Mutations in a minibinder against a cytochrome c-552/DMSO reductase-like haem-binding protein

The target is a cytochrome c-552/DMSO reductase-like haem-binding domain-containing protein from Chloroflexota, and the binder is a minibinder of 84 residues.

Target sequence: MCGRSTSNRERRRRVSMLAKKVSDASALLDPQAKAWDKVGREVVDLVGMPVHLQTSRYVRTVWADKLIGKVRAVSVRAAHDGERLAVHLEWADDTQNAEFADRQFPDGAAVAFPTSVDASLATLGSVEAKVNSWFWRADLDAPQNRVSQGLGTDAKADGAAIDGKASWKDGRWSVVLSRALKAKGTDNVKLTPGKTVKVGFSVWEGSNQERGDVRSYSRNWRELALES

Starting design: GSRRYRLKFASPKAFYKLVKKYRGDLPWQHASFLAEFIQRAGGDNSVELMEYEREAFMDSLEQLLKHVTPEELPAIESPVVGES

Computed backbone of the complex, before any changes:
């Protein structure tokens, strides 16, 4: 017996972000590729990671009265060709921070996925629930596959390679992160055409001394549907 | 009353280069803490840390030690008596 209200369900219906099926996702690795213009754009609001959840006493002390999360929105596009998923991130940034040097902090971005339904985005998982992240940082030669089981536990993940390319132009970063749909091991999100995964986003602003767990993030998981 | 801890490095420059070498292998937060603290070193190769800073440094050093060989690690001394 079902007691649910039709009007409430229709009013609360959510629209998933769509990873559009395309013929060749490898052409989309270039963040400036014109083909991205044909892929739907979703603006995702960002907020600062909660300081009270940080495991480092240094972070809690230094950031107690500072604004975390300078970047407040990221534009997201996604596409797949049945073999690879590519995610395009674009945000306004009037400073190009590309150095890991004396008192310099590079800009960064990540796409995050839970590996279980219990994983928390705000804490980047827990001992029992991993979060898989595709990670770009402006000072590194290549993007990285990462896994976390709670704030401060971030490590390289095995079983898949992350490809990507970044472009800073006219006060904006554009970053593409890409992975093959097939991956090995338990650190990697399963990606299947016709299925939906949860996804989150993070951005680091180096000019605000953001690094590690101090960043902007999308607060809640969003849904990403891989078009059949 | 805040307590301060003094660390002395044989070579802050060599230590910093080691952090940069492994900056992509370490958790970002830890690489960043090591780089930040060691660059405060004065002309005597010493750095003064508050207790909460020392906690962050030591946790980050533990992460670095998972990657370095004993031959790579520059000496770090903690002076006895006369800490300020």
């Amino acid at each position: 017996m079902c007691g649910r209200s039709t009007s409430n369900r229709e009013r609360r219906r959510r629209v998933s972000m769509l990873a559009k099926k395309v013929s060749d996702a490898s052409a989309l690795l270039d963040p400036q590729a014109k083909a991205w213009d044909k892929v739907g754009r979703e603006v995702v609001d960002l907020v600062g990671m909660p300081v009270h959840l940080q495991t480092s006493r240094y972070v809690r002390t230094v950031w107690a009265d500072k604004l975390i999360g300078k970047v407040r929105a990221v534009s997201v596009r996604a596409a797949h060709d049945g073999e690879r998923l590519a995610v395009h991130l674009e945000w306004a940034d009037d400073t190009q921070n590309a150095e890991f040097a004396d008192r310099q902090f590079p800009d960064g971005a990540a796409v995050a996925f839970p590996t279980s339904v219990d994983a928390s985005l705000a804490t980047l998982g827990s001992v029992e629930a991993k979060v898989n992240s595709w990670f770009w940082r402006a000072d590194l030669d290549a993007p990285q596959n990462r896994v976390s089981q709670g704030l401060g536990t971030d490590a390289k993940a095995d079983g898949a390679a992350i490809d990507g390319k970044a472009s800073w132009k006219d006060g904006r970063w554009s970053v593409v992160l890409s992975r093959a749909l097939k991956a090995k091991g338990t650190d990697n999100v399963k990606l299947t055409p016709g299925k939906t995964v949860k996804v989150g986003f993070s951005v680091w602003e180096g000019s605000n001394q953001e690094r590690g767990d101090v960043r902007s993030y999308s607060r809640n998981w969003r849904e990403l549907a891989l078009e059949s | 009353g805040s307590r301060r801890y003094r660390l002395k490095f044989a070579s802050p420059k060599a230590f910093y280069k080691l952090v940069k070498k492994y900056r992509g292998d370490l958790p970002w937060q830890h690489a960043s803490f090591l780089a930040e603290f060691i660059q405060r070193a004065g002309g005597d190769n010493s750095v003064e840390l508050m207790e909460y800073e020392r906690e962050a440094f030591m946790d980050s050093l533990e992460q670095l030690l998972k990657h370095v060989t004993p031959e790579e690690l520059p000496a770090i001394e903690s002076p006895v008596v006369g800490e300020s």

Every structure and every change in binding described here was computed, not measured in a laboratory. Mutations were tried one after another, each on the working design, meaning the best one so far.

Think of E53D, the first mutation, as a predicted downgrade to binding, and a large one. Glu53 sat on the binder's third helix, where it lay against the target's Tyr58. With aspartate there, the model gave no placement firm enough to read contacts from. Both side chains are negatively charged, but aspartate is one carbon shorter, so reach may have been the problem. The starting design remained the working design.

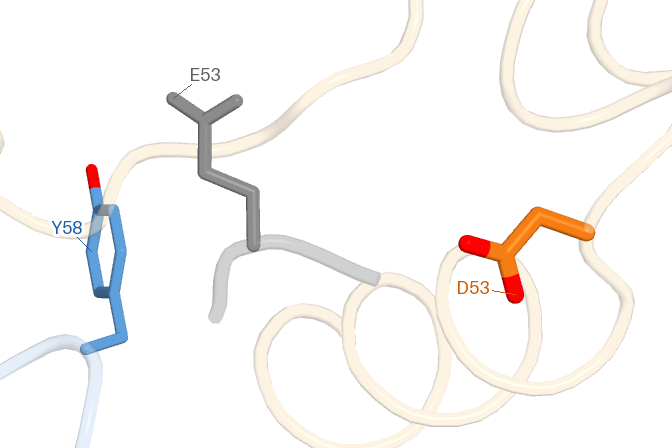
Close-up of E53D, laid onto the earlier design's pose, with the old side chain in gray, the new one in orange and the target's Tyr58 in blue. Dashes in these pictures mark polar contacts in a single prediction; the text follows the consensus of the predictions, so the two can differ.

The way I see it, Y52E was a gain for binding, at least as predicted. Tyr52, also on the third helix, had rested against the target's Arg57, Tyr58 and Thr61. Glu52 kept the first two and gave up Thr61. Elsewhere, the backbone of the binder's Leu26 gained a hydrogen bond to the target's Arg146, while Trp28 and Ala31 each lost a contact. A negative charge beside the positive Arg57 may have helped, although no salt bridge between them was listed. Y52E was carried forward into the working design.

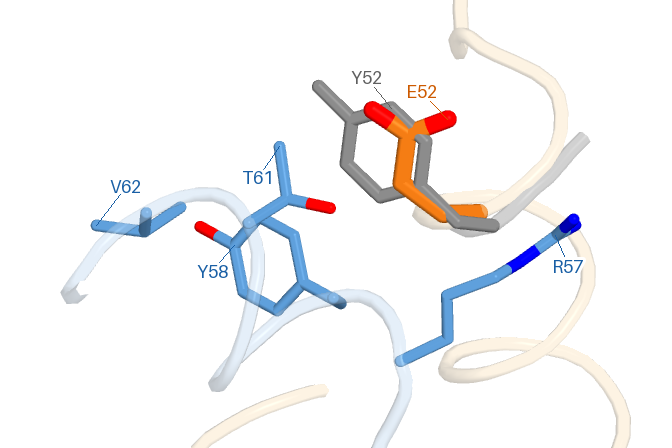
Close-up of Y52E with the target's Arg57, Tyr58, Thr61 and Val62.

A56N was the next design looked at, and the predicted call was that it strongly reduced binding. Ala56, one turn further along the third helix from position 52, touched the target's Tyr58 with its small, nonpolar side chain. Once asparagine replaced it, the model no longer offered a pose that could be trusted, so there were no new contacts to compare. Asparagine is both larger and more polar than alanine, and either property may have been unwelcome here. The mutation was dropped.

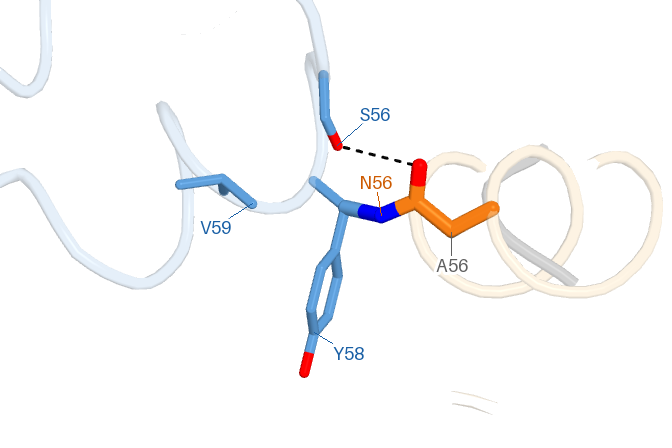
Close-up of A56N with the target's Ser56, Tyr58 and Val59.

E36P left the binder's predicted hold on the target looser than in the working design. Glu36, on the second helix, made a hydrogen bond to the target's Tyr58, lay against the same residue, and formed a salt bridge with the target's Arg211. Pro36 had none of these and leaned on the target's Phe105 instead. The binder's Trp28 picked up contacts with Phe100 and Pro106 and a backbone hydrogen bond to Asp154, all on the target, yet the prediction still fell. Losing the charged and polar partnerships is a plausible reason. Glu36 stayed.

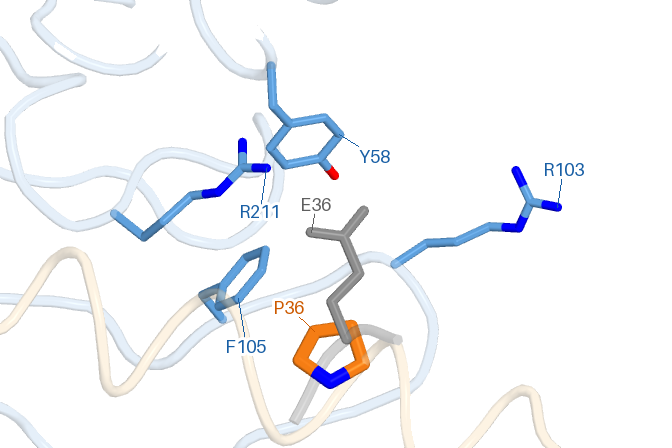
Close-up of E36P with the target's Tyr58, Arg103, Phe105 and Arg211.

For E55Y, the predicted outcome was no real change in affinity. Glu55, on the third helix, had formed a salt bridge with the target's Arg57, and Tyr55 made no lasting contact with the target at all. Trp28 gained contacts with the target's Phe100, Phe105 and Pro106, while the binder's Arg23 and Glu51 each lost one. The salt bridge may therefore matter little by itself, or the gains at Trp28 may have covered its loss; the contacts cannot separate the two. The working design kept Glu55.

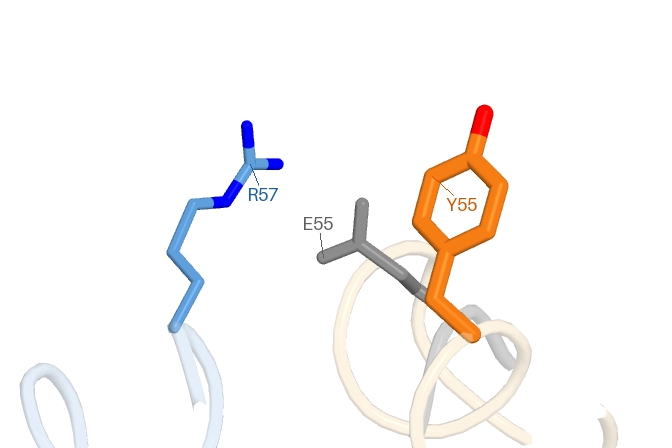
Close-up of E55Y with the target's Arg57.

Think of E36L as another predicted downgrade to binding, this time a large one. It returned to the second-helix position where glutamate bonded to the target's Tyr58 and paired with its Arg211. Leu36 still touched Tyr58 and added Arg103, but the hydrogen bond and the salt bridge were gone, as was the bond from Leu26's backbone to the target's Arg146. Leucine has no charge to offer Arg211, which probably counted against it, as it may have for proline. The mutation was not kept.

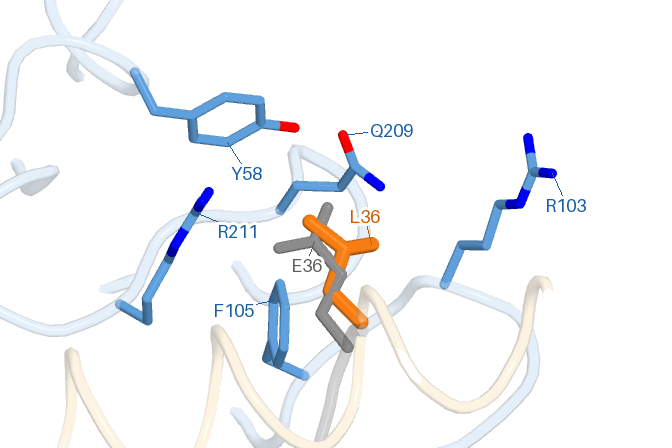
Close-up of E36L with the target's Tyr58, Arg103, Phe105, Gln209 and Arg211.

The way I see it, E53D was a loss for binding in this second test too, and the predicted drop was again large. The difference was that the working design now carried Glu52. This time there was a pose to read: Asp53 only grazed the target's Tyr58, and the binder's Glu36 and Phe37 lost their packing against that same tyrosine, while Phe33 lost its contact with Ser56. The shorter side chain again looks like the likeliest cause. Glu53 remained.

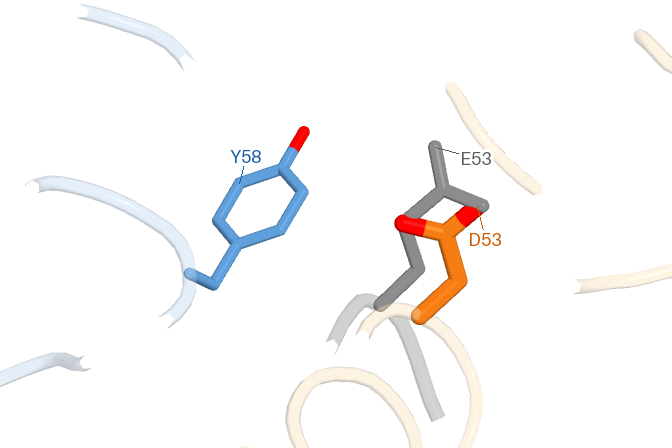
Close-up of E53D in the design carrying Glu52, with the target's Tyr58.

F37L was looked at next, and the predicted call was a large reduction in binding. Phe37, on the second helix, lay against the target's Tyr58. Leu37 kept no stable contact with the target, and the neighbouring Phe33 lost its contacts with the target's Ser56 and Val59. Leucine is greasy too, but it is smaller and not aromatic, so it may be a poorer partner for a tyrosine ring. The working design kept Phe37.

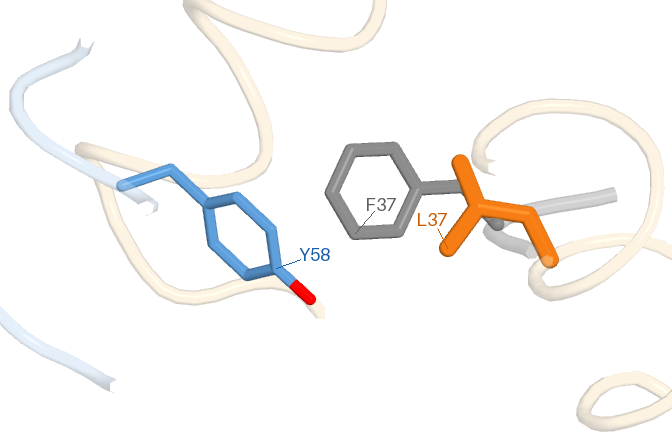
Close-up of F37L with the target's Tyr58.

R23E left the predicted hold on the target about as it was. Arg23, on the first helix, formed a salt bridge with the target's Asp139 and sat near Arg137, a residue of like charge. Glu23 reversed the arrangement, pairing with Arg137 and sitting near Asp139, while the binder's Lys20 took up the salt bridge with Asp139. The target shows both charges side by side here, which may be why either sign was tolerated. With no gain predicted, Arg23 stayed in the working design.

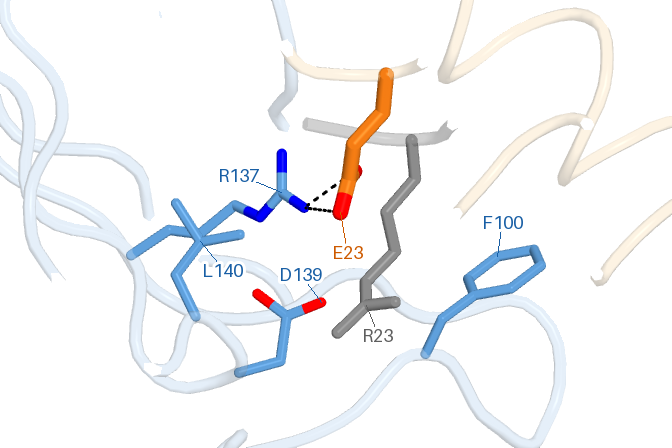
Close-up of R23E with the target's Phe100, Arg137, Asp139 and Leu140.

For F33E, the predicted outcome was a large loss of affinity. Phe33, on the second helix, was in contact with the target's Ser56, Tyr58 and Val59. Glu33 held on to Tyr58 alone, and the binder's Glu36 lost its packing against that tyrosine as well. Putting a charge where a greasy ring had been is a reasonable explanation. The mutation was dropped.

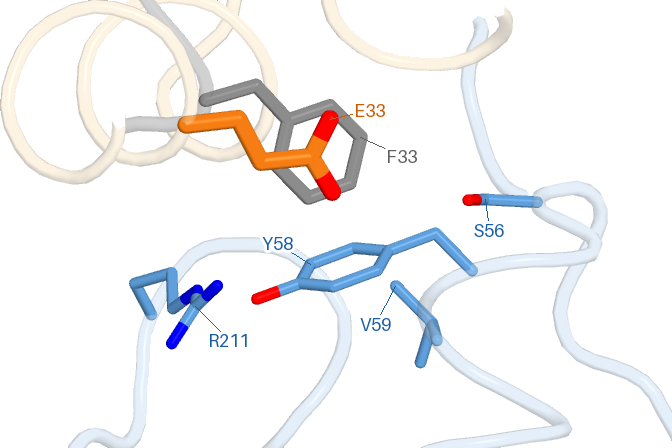
Close-up of F33E with the target's Ser56, Tyr58, Val59 and Arg211.

Think of A56L as a predicted downgrade to binding. It put a larger nonpolar side chain at the third-helix position where alanine met the target's Tyr58. Leu56 kept that contact, and Trp28 gained several, but Arg23 lost its hydrogen bond to the backbone of the target's Asp139 and Phe33 lost Ser56. Since leucine is as greasy as alanine but bulkier, size may be what this spot resists, which would also fit the asparagine result. Ala56 stayed.

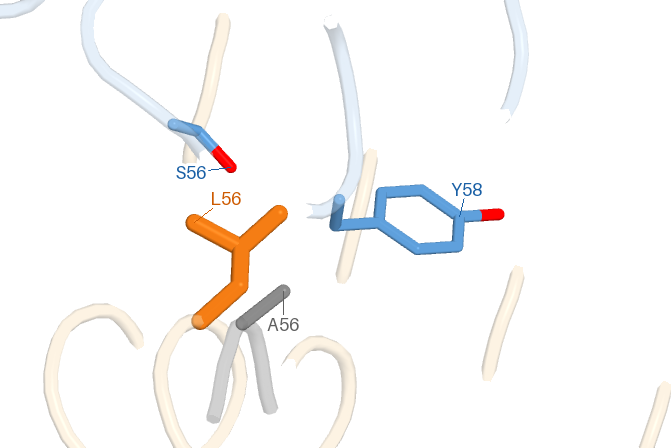
Close-up of A56L with the target's Ser56 and Tyr58.

The way I see it, E55K was a loss for binding, again only as predicted. Glu55's salt bridge with the target's Arg57 disappeared, Lys55 found no steady contact of its own, and the binder's Glu51 lost its salt bridge with Arg57 too. Tyrosine at this position had been neutral in the predictions, so the missing salt bridge may not be the whole story. Lysine brings a positive charge towards a positive arginine, and repulsion could account for the difference. The working design was unchanged.

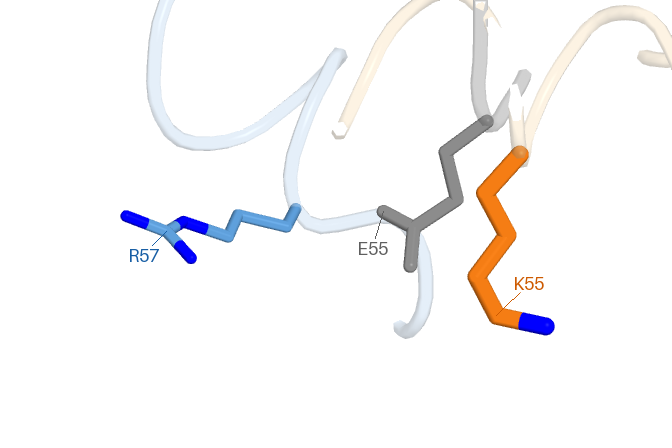
Close-up of E55K with the target's Arg57.

F33Y was looked at after that, and the predicted call was a large reduction in binding. The ring stayed and only a hydroxyl group was added, yet Tyr33 kept the target's Tyr58 and lost Ser56 and Val59, much as Glu33 had. Glu36 again lost its packing against Tyr58. The added polarity may not suit this nonpolar contact, though the size of the predicted drop is more than the contacts readily explain. Phe33 stayed.

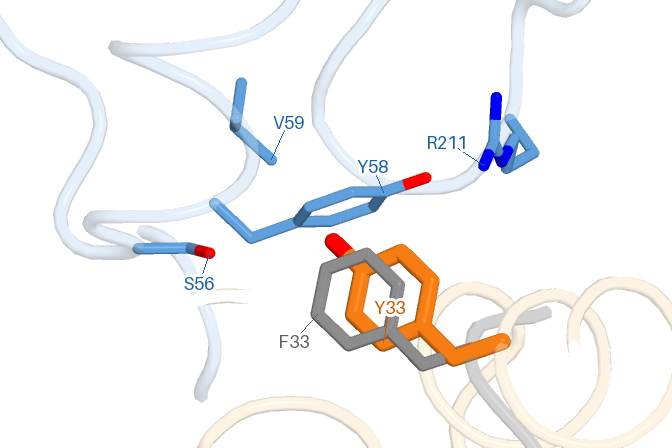
Close-up of F33Y with the target's Ser56, Tyr58, Val59 and Arg211.

E52R left the predicted hold on the target much looser than in the working design. Glu52, itself one of the mutations carried forward, rested against the target's Arg57 and Tyr58. With arginine in its place, the model could not settle on a believable pose. Arginine would set a positive charge near the positive Arg57, so repulsion is a fair guess. Glu52 was retained.

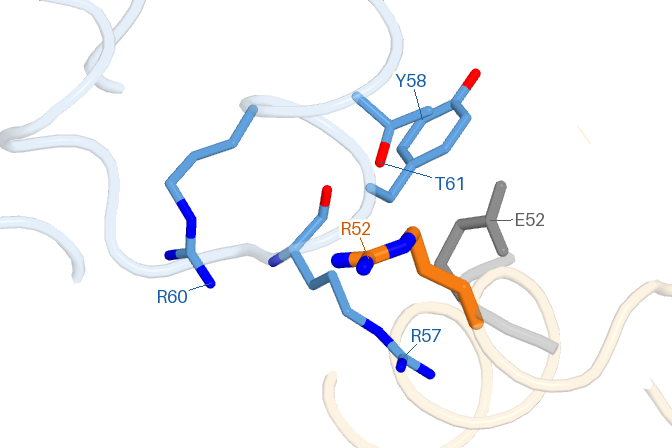
Close-up of E52R, laid onto the earlier design's pose, with the target's Arg57, Tyr58, Arg60 and Thr61.

For L26Y, the predicted outcome was a loss of affinity. Leu26 lies in the loop between the first two helices, and its listed contact came from its backbone, which bonded to the target's Arg146. Tyr26 lost that bond and hardly met Arg146. Because the leucine side chain had no listed contact, the contacts do not show why changing it disturbed the backbone. Leu26 stayed.

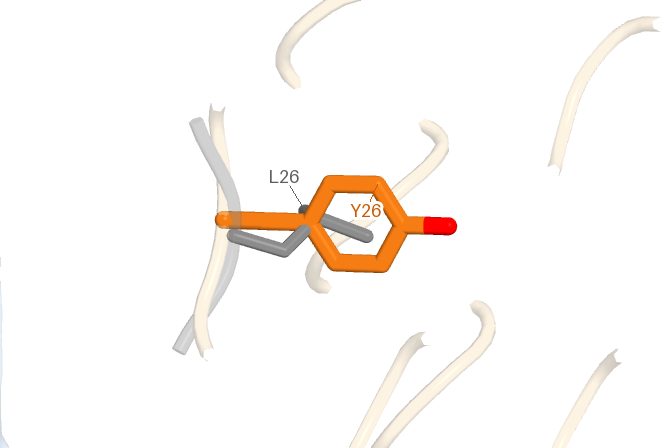
Close-up of L26Y, where no target residue lies close enough to be drawn.

Think of Q39L as a predicted upgrade to binding. Gln39, near the end of the second helix, had only brushed the target's Ala101 and Asp102. Leu39 settled against Phe100 and Ala101, and Trp28 gained contacts with Phe100 and Pro106 and a backbone hydrogen bond to Asp154, all on the target. A greasy side chain probably suits Phe100 and Ala101 better than a polar amide does. Q39L was carried forward.

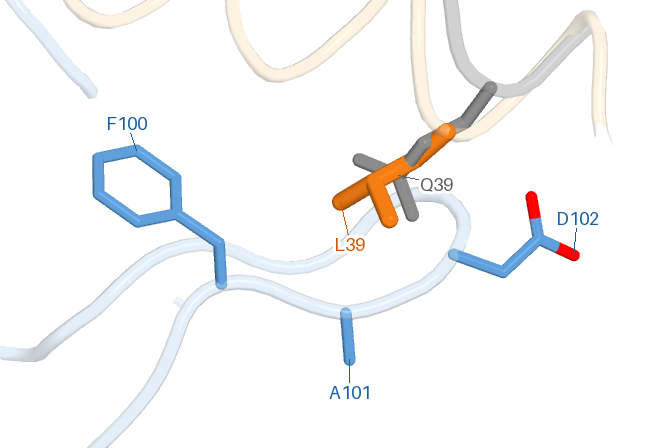
Close-up of Q39L with the target's Phe100, Ala101 and Asp102.

That was the last mutation tried. The best design overall carried Y52E and Q39L, and it was predicted to bind far better than the starting design.

Final design: GSRRYRLKFASPKAFYKLVKKYRGDLPWQHASFLAEFILRAGGDNSVELMEEEREAFMDSLEQLLKHVTPEELPAIESPVVGES

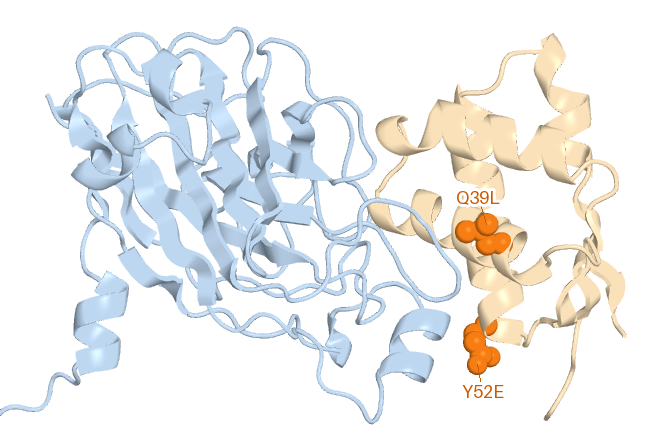
The whole final complex, with the target in pale blue, the binder in pale orange and the side chains that differ from the start as orange spheres.

What this target appears to want, on these predictions, is a close fit around its Tyr58. The predictions favor phenylalanine at binder positions 33 and 37, with no polar group added at 33 and no smaller leucine at 37. They favor glutamate at 53, where aspartate did badly twice, and a small alanine at 56. At 36 they favor glutamate, which can bond to Tyr58 and pair with Arg211; neither proline nor leucine made up for its loss.

Near the target's Arg57, the predictions favor avoiding positive charge: arginine at 52 and lysine at 55 both did worse, while glutamate at 52 beat tyrosine. Position 55 itself seems forgiving of a neutral side chain. Position 23 accepted either charge, beside a target surface that offers both.

Around the target's Phe100 and Ala101, a greasy side chain at 39 is favored over a polar one. Trp28 has the broadest set of contacts in the final design, but it was never mutated, so its importance is only inferred. Its extra contacts also turned up in designs that were predicted to do worse, so they are no guarantee of a gain. Leucine is the safer choice at 26, for reasons the contacts leave open.